# An antibody Fv against a Gordonia amarae ABM domain

A phenylalanine on a helix, with a glutamine one turn before it and a lysine one turn after, marked the site addressed on this ABM domain-containing protein from Gordonia amarae. All structures and binding effects described here were computed, not measured.

Target: MSPDLAVSAVQELAQLTIVPGSAGEFEAAFGKVLPALRSASGCLGAELLRSVDVPDTYVLRVDWARLEDHTEHFPASEAGQQVFEVLKSYCAGPPHVIHVATAGVNG

Starting Fv: VH: EVQLVESGGGLVQPGGSLRLSCATSGYTFTIYAIHWMRQAPGKGLEWVAGIGTRSGKTSHNQRFMDRFTISVDKSTSTAYMQMNSLRAEDTAVYYCARGTLLFAPGIGGPLQVWGQGTLVTVSS VL: DIQMTQSPSSLSASVGDRVTITCRASQDVSKYLNWYQQKPGKAPKLLIYYADWLESGVPSRFSGSGSGTDYTLTISSLQPEDFATYYCQQGRKLPLTFGQGTKVEIK

Numbering is sequential along each chain. That phenylalanine, target F84, met VL Y32 and VL Y50. Target K88 paired with VL D52 and lay against VL W53, while VH R54 and VH S55 engaged target E68 and E72. Each round was compared with the baseline, the best design so far.

## VH R54→Y/VH I107→L/VL D52→T/VL W53→D

The first variant ranked far worse and had no reliable pose. It gave up the salt bridges from VH R54 to target E68 and from VL D52 to target K88, along with the indole covering target K88, G93, P94 and P95. Any of these losses could have mattered.

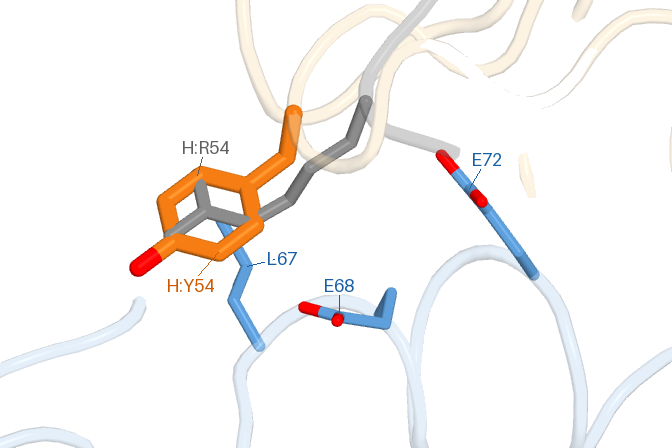
VH R54→Y near target L67, E68 and E72, with the old side chain gray, the new one orange and the target blue. Each close-up shows one of several predicted models, with close polar atoms joined by dashes; only those that persist from model to model count as bonds in the text.

## VH S55→D/VH F103→Y/VH G106→S

Predicted affinity fell sharply, and the Fv could not be placed with confidence. VH S55 in CDR-H2 had hydrogen-bonded to target E72, which an aspartate might repel. The two CDR-H3 residues had made no stable contacts, although replacing glycine can restrict a loop.

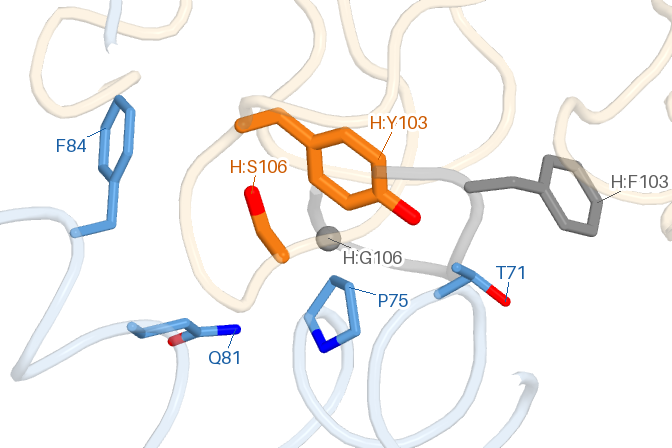
VH F103→Y/VH G106→S, overlaid on the earlier pose, near target T71, P75, Q81 and F84.

## VH L101→F/VH I107→F/VL W53→D

This trio also ranked far worse, with no dependable binding mode. VH L101 had rested against target T71 and H99, and VH I107 had no lasting partner. As in the first round, a small acid replaced the broad CDR-L2 indole, a plausible but unisolated cause.

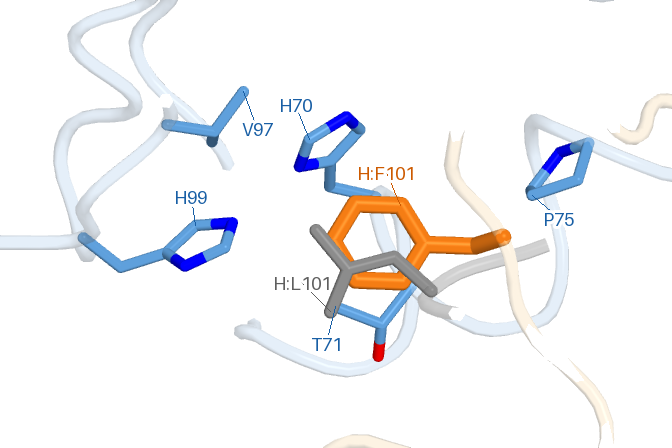
VH L101→F beside target H70, T71, P75, V97 and H99.

## VH F103→L

Leucine at this CDR-H3 position left the ranking essentially unchanged. It nestled against target F74, V83 and F84, where phenylalanine had lacked a steady contact. The added hydrophobic packing brought no predicted gain, so the starting design remained the baseline.

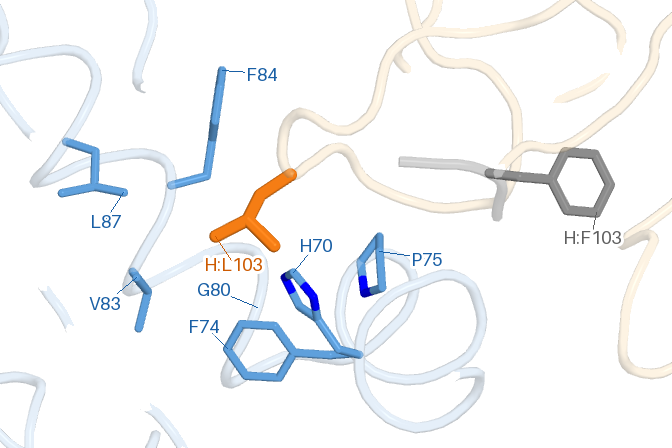
VH F103→L, with the old binder overlaid on the new pose, among target H70, F74, P75, G80, V83, F84 and L87.

## VH G52→R/VL Y32→L/VL Y49→R/VL R92→A

These substitutions ranked much worse and yielded no trustworthy pose. VL Y32 had covered target F84, and framework residue VL Y49 had met target P94. VH G52 and VL R92 had only grazed target E72 and Q81, respectively. An arginine might not fit in the glycine's place, but the effects could not be separated.

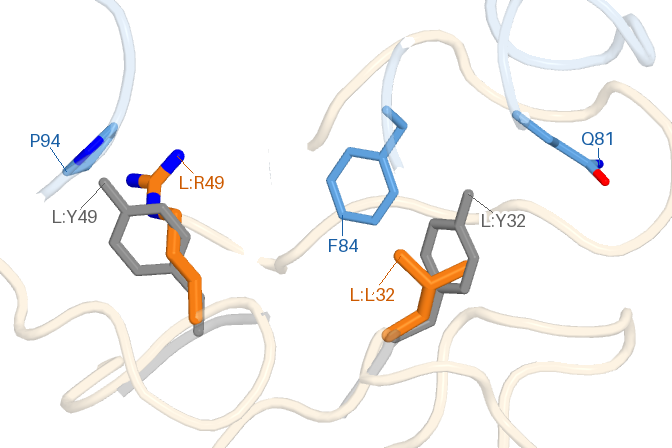
VL Y32→L/VL Y49→R, overlaid on the earlier pose, near target Q81, F84 and P94.

## VH L101→K/VH A104→P/VL Y32→L/VL W53→K

Predicted affinity was again far lower, and the pose was unresolved. Three packing residues changed, and proline may have constrained CDR-H3 where alanine had brushed target P75 and A76. Lysine at VL 53 also risked repelling target K88.

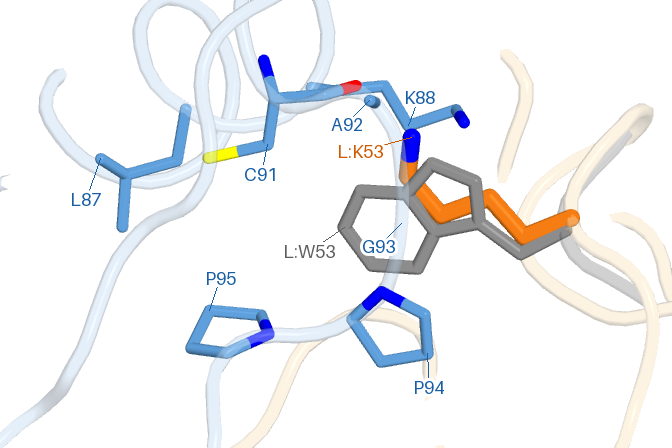
VL W53→K, overlaid on the earlier pose, near target L87, K88 and C91 through P95.

## VH R54→H/VH S55→Y/VH F103→N/VL S30→K

The variant ranked far below the baseline, without a credible pose. Both CDR-H2 residues holding target E68 and E72 were replaced, and histidine, shorter and mostly neutral, is a poor stand-in for arginine. VH F103 and VL S30 had made little contact, making CDR-H2 the likelier source of trouble.

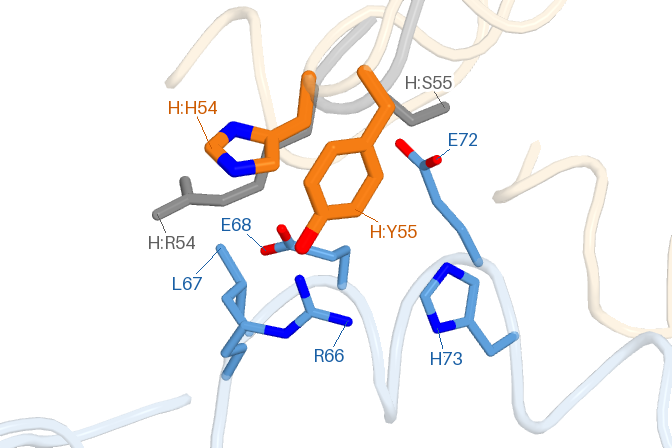
VH R54→H/VH S55→Y, overlaid on the earlier pose, near target R66, L67, E68, E72 and H73.

## VL Y32→M

Methionine at this CDR-L1 position ranked better and became the baseline. Like tyrosine, it packed against target F84, but its flexible chain may have fitted the ring more closely. Elsewhere, VH F103 picked up contacts with target E12, L60 and H70.

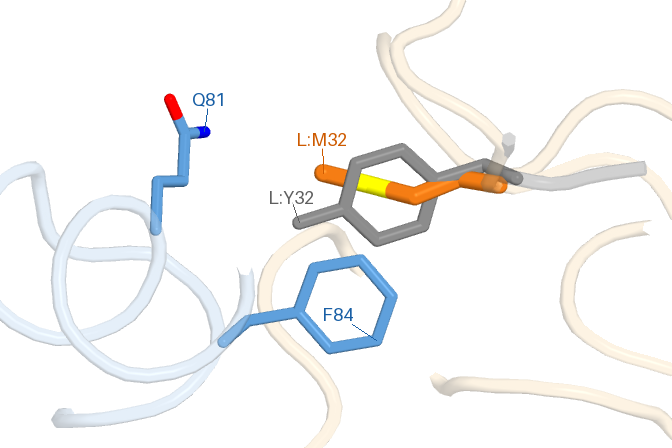
VL Y32→M beside target Q81 and F84.

## VL W53→Y

With tyrosine here, predicted affinity was lower. It kept target K88 but lost G93, P94 and P95, suggesting that the larger indole was needed to span helix and loop. VH F103 also left target V83, and VL R92 lost a hydrogen bond to target Q81.

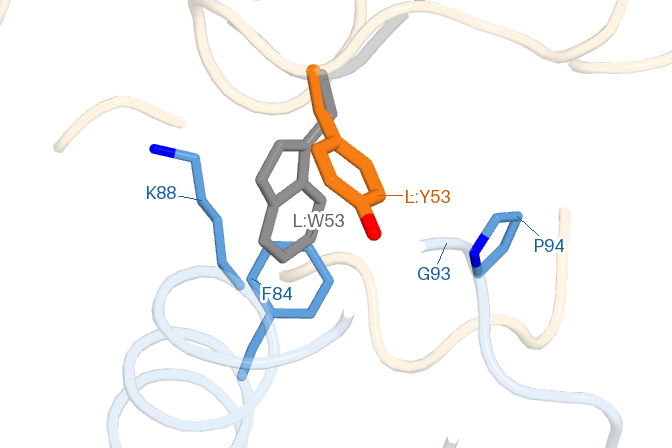
VL W53→Y, with the old binder overlaid on the new pose, near target F84, K88, G93 and P94.

## VL Y50→A

Removing this CDR-L2 ring made little difference to the ranking, and the baseline stood. Alanine retained the packing against target F84 and K88 and the backbone hydrogen bond to K88, so the ring appeared dispensable. VL S30 gained a hydrogen bond to target E85, while VH F103 shed its contacts with target E12, L60 and H70.

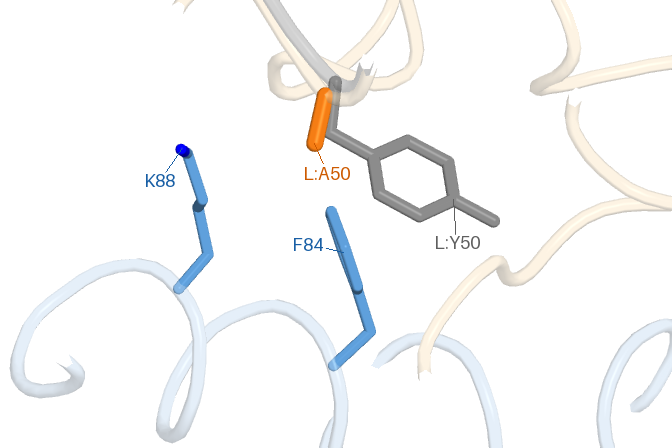
VL Y50→A beside target F84 and K88.

## VL S30→R

Arginine ranked level with serine and was not retained. Despite its charge, it merely skimmed target Q81, F84 and E85, forming no salt bridge. CDR-H3 traded its contacts with target E12, L60 and H70 for V97 and F84.

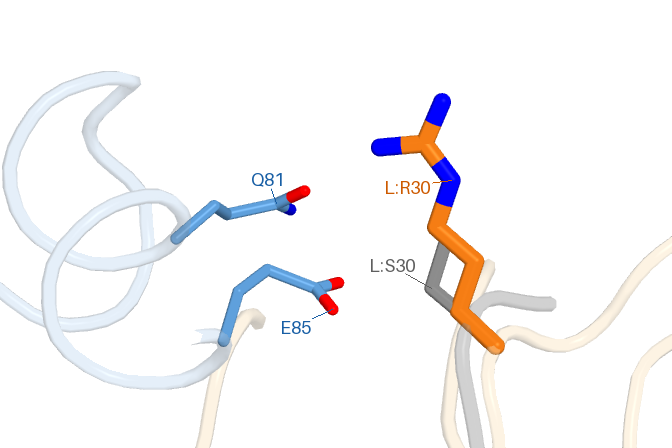
VL S30→R near target Q81 and E85.

## VH I31→Y/VH P105→S/VL K31→D

Predicted affinity held about steady, leaving the baseline in place. VH Y31 in CDR-H1 packed against target L67, but VH S105 lost proline's contacts with target G80, Q81 and F84, and VL D31 scarcely reached target K88. VH F103 shifted to target F84 and P95, and VH I107 met target A76. Gains and losses may have cancelled.

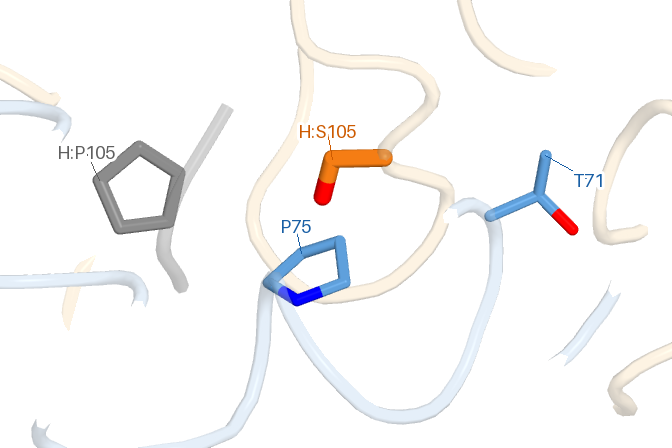
VH P105→S, with the old binder overlaid on the new pose, near target T71 and P75.

## VL S30→R/VL K31→F/VL Y50→A

Together, these ranked better and formed the next baseline. VL R30 now made salt bridges to target E78 and E85 and a hydrogen bond to Q81. VL F31 covered target F84 as well as K88, removing a positive charge beside that lysine. VL A50 kept its packing but not the backbone hydrogen bond. Since the other two substitutions had each been neutral alone, either the phenylalanine or the combination probably supplied the gain.

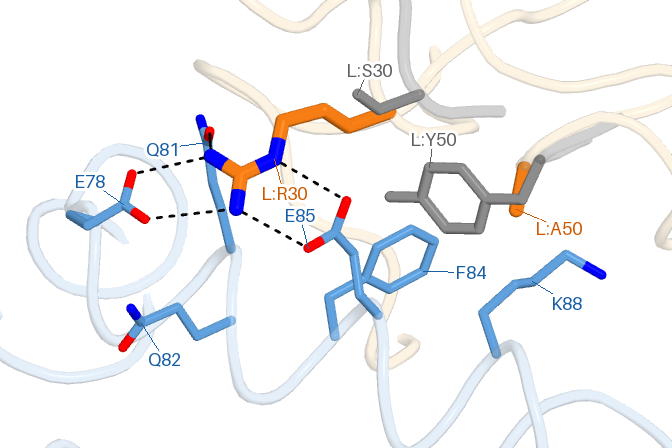
VL S30→R/VL Y50→A near target E78, Q81, Q82, F84, E85 and K88.

## VH R54→K/VH P105→L/VH G106→R

This set ranked worse. VH K54 kept the charge and the backbone hydrogen bond to target E72, yet lost the E68 salt bridge and L67 packing, hinting that arginine's reach mattered. VH L105 still met target F84, and VH R106 gained target P75, but VL R30 lost its hydrogen bond to target Q81.

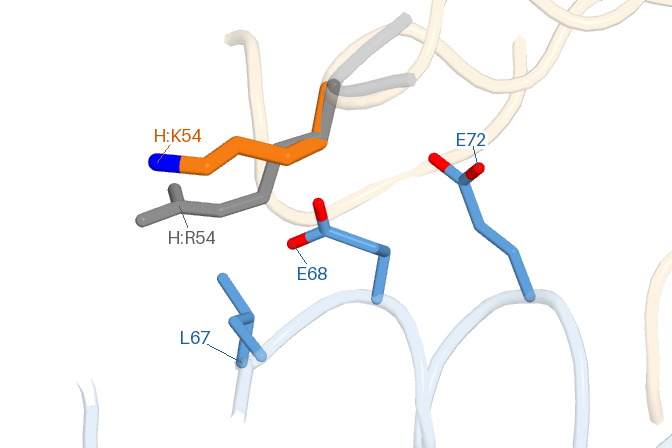
VH R54→K beside target L67, E68 and E72.

## VH I31→L/VH L101→R/VL R30→I/VL M32→L

Predicted affinity was higher, and all four were carried forward. VL I30 exchanged salt bridges for packing against target Q81 and E85, VL L32 kept target Q81 and F84, and VL R92 gained a hydrogen bond to Q81. VH L31 stayed peripheral, while VH R101 gave up target T71 and H99. The contacts did not clearly explain the gain, though nonpolar CDR-L1 side chains may have suited this helix. Leucine at VL 32, present in two earlier setbacks, was evidently acceptable here.

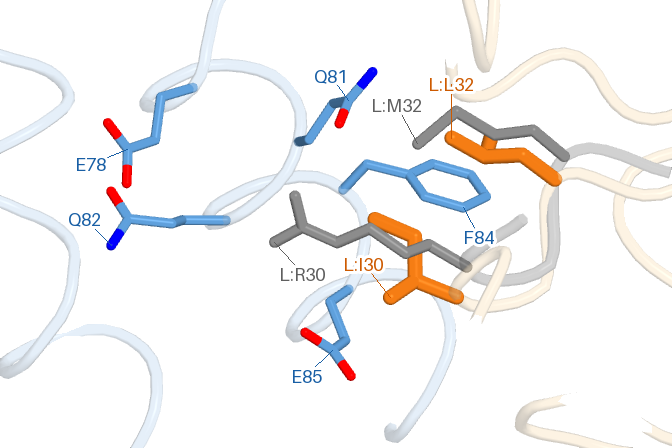
VL R30→I/VL M32→L near target E78, Q81, Q82, F84 and E85.

## VH R101→K

Exchanging one base for another barely moved the ranking, so arginine stayed. Lysine only brushed target T71, and arginine had no steady partner, consistent with a position contributing little directly. VH F103 added a contact with target L87.

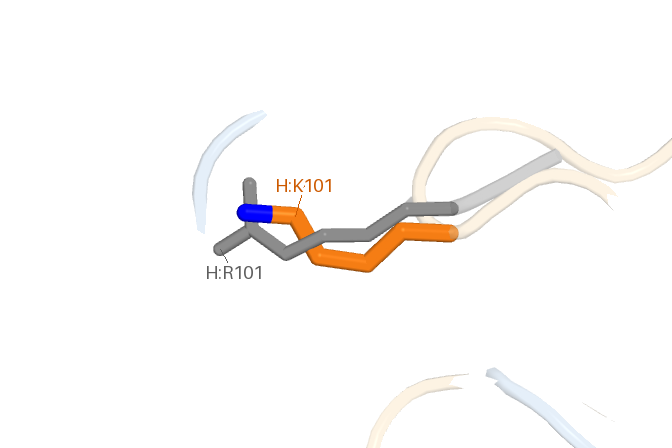
VH R101→K, with no target residue close enough to be drawn.

## VH A104→E/VL F31→D/VL L32→S

The variant ranked far worse. VL D31 gained a salt bridge to target K88 but left F84, and VL S32 lost target Q81 and F84. VL I30 and VL R92 also lost contacts with target Q81, while VH E104 remained marginal. A new ion pair and extra VH packing apparently could not compensate for uncovering the phenylalanine.

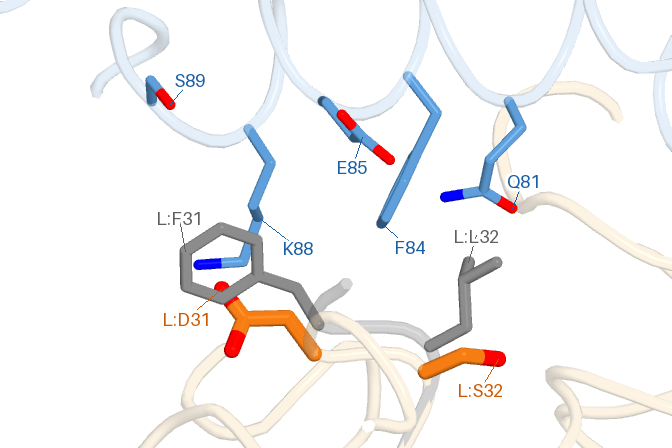
VL F31→D/VL L32→S near target Q81, F84, E85, K88 and S89.

## What the predictions favor

The best design carried VH I31→L/VH L101→R/VL S30→I/VL K31→F/VL Y32→L/VL Y50→A. It ranked far better than the start, with a confidently modelled interface.

Final Fv: VH: EVQLVESGGGLVQPGGSLRLSCATSGYTFTLYAIHWMRQAPGKGLEWVAGIGTRSGKTSHNQRFMDRFTISVDKSTSTAYMQMNSLRAEDTAVYYCARGTRLFAPGIGGPLQVWGQGTLVTVSS VL: DIQMTQSPSSLSASVGDRVTITCRASQDVIFLLNWYQQKPGKAPKLLIYAADWLESGVPSRFSGSGSGTDYTLTISSLQPEDFATYYCQQGRKLPLTFGQGTKVEIK

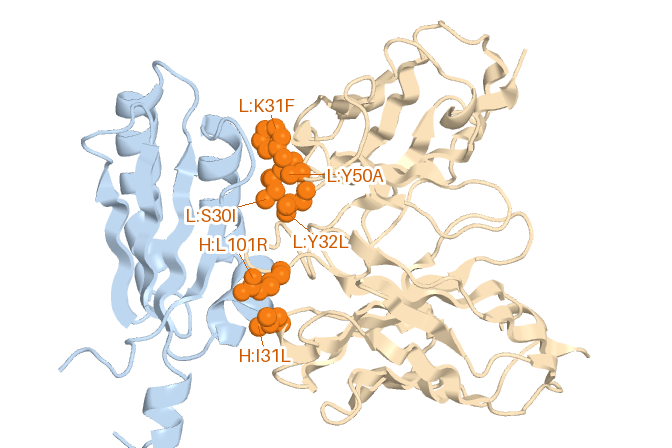
The final complex, with the target pale blue, the binder pale orange and side chains differing from the start as orange spheres.

The predictions favored a nonpolar surface over target Q81, F84 and E85, built from VL I30, F31 and L32. Alanine sufficed at VL 50, and VH F103 and P105 completed the cover of target F84. Target K88 was best served by tryptophan at VL 53, reaching the G93–P95 loop, with VL D52 supplying a countercharge.

Polar contacts in the favored design ran from VH R54 to target E68, from VH T53, R54 and S55 to target E72, and from VL R92 to target Q81. VH 101 and 103 tolerated some variation.

The computed results argued against shrinking VL W53 and, less directly because other substitutions came along, against replacing VH R54 or S55 or making VL 31 and 32 small and polar. An extra salt bridge was no guarantee of higher predicted affinity.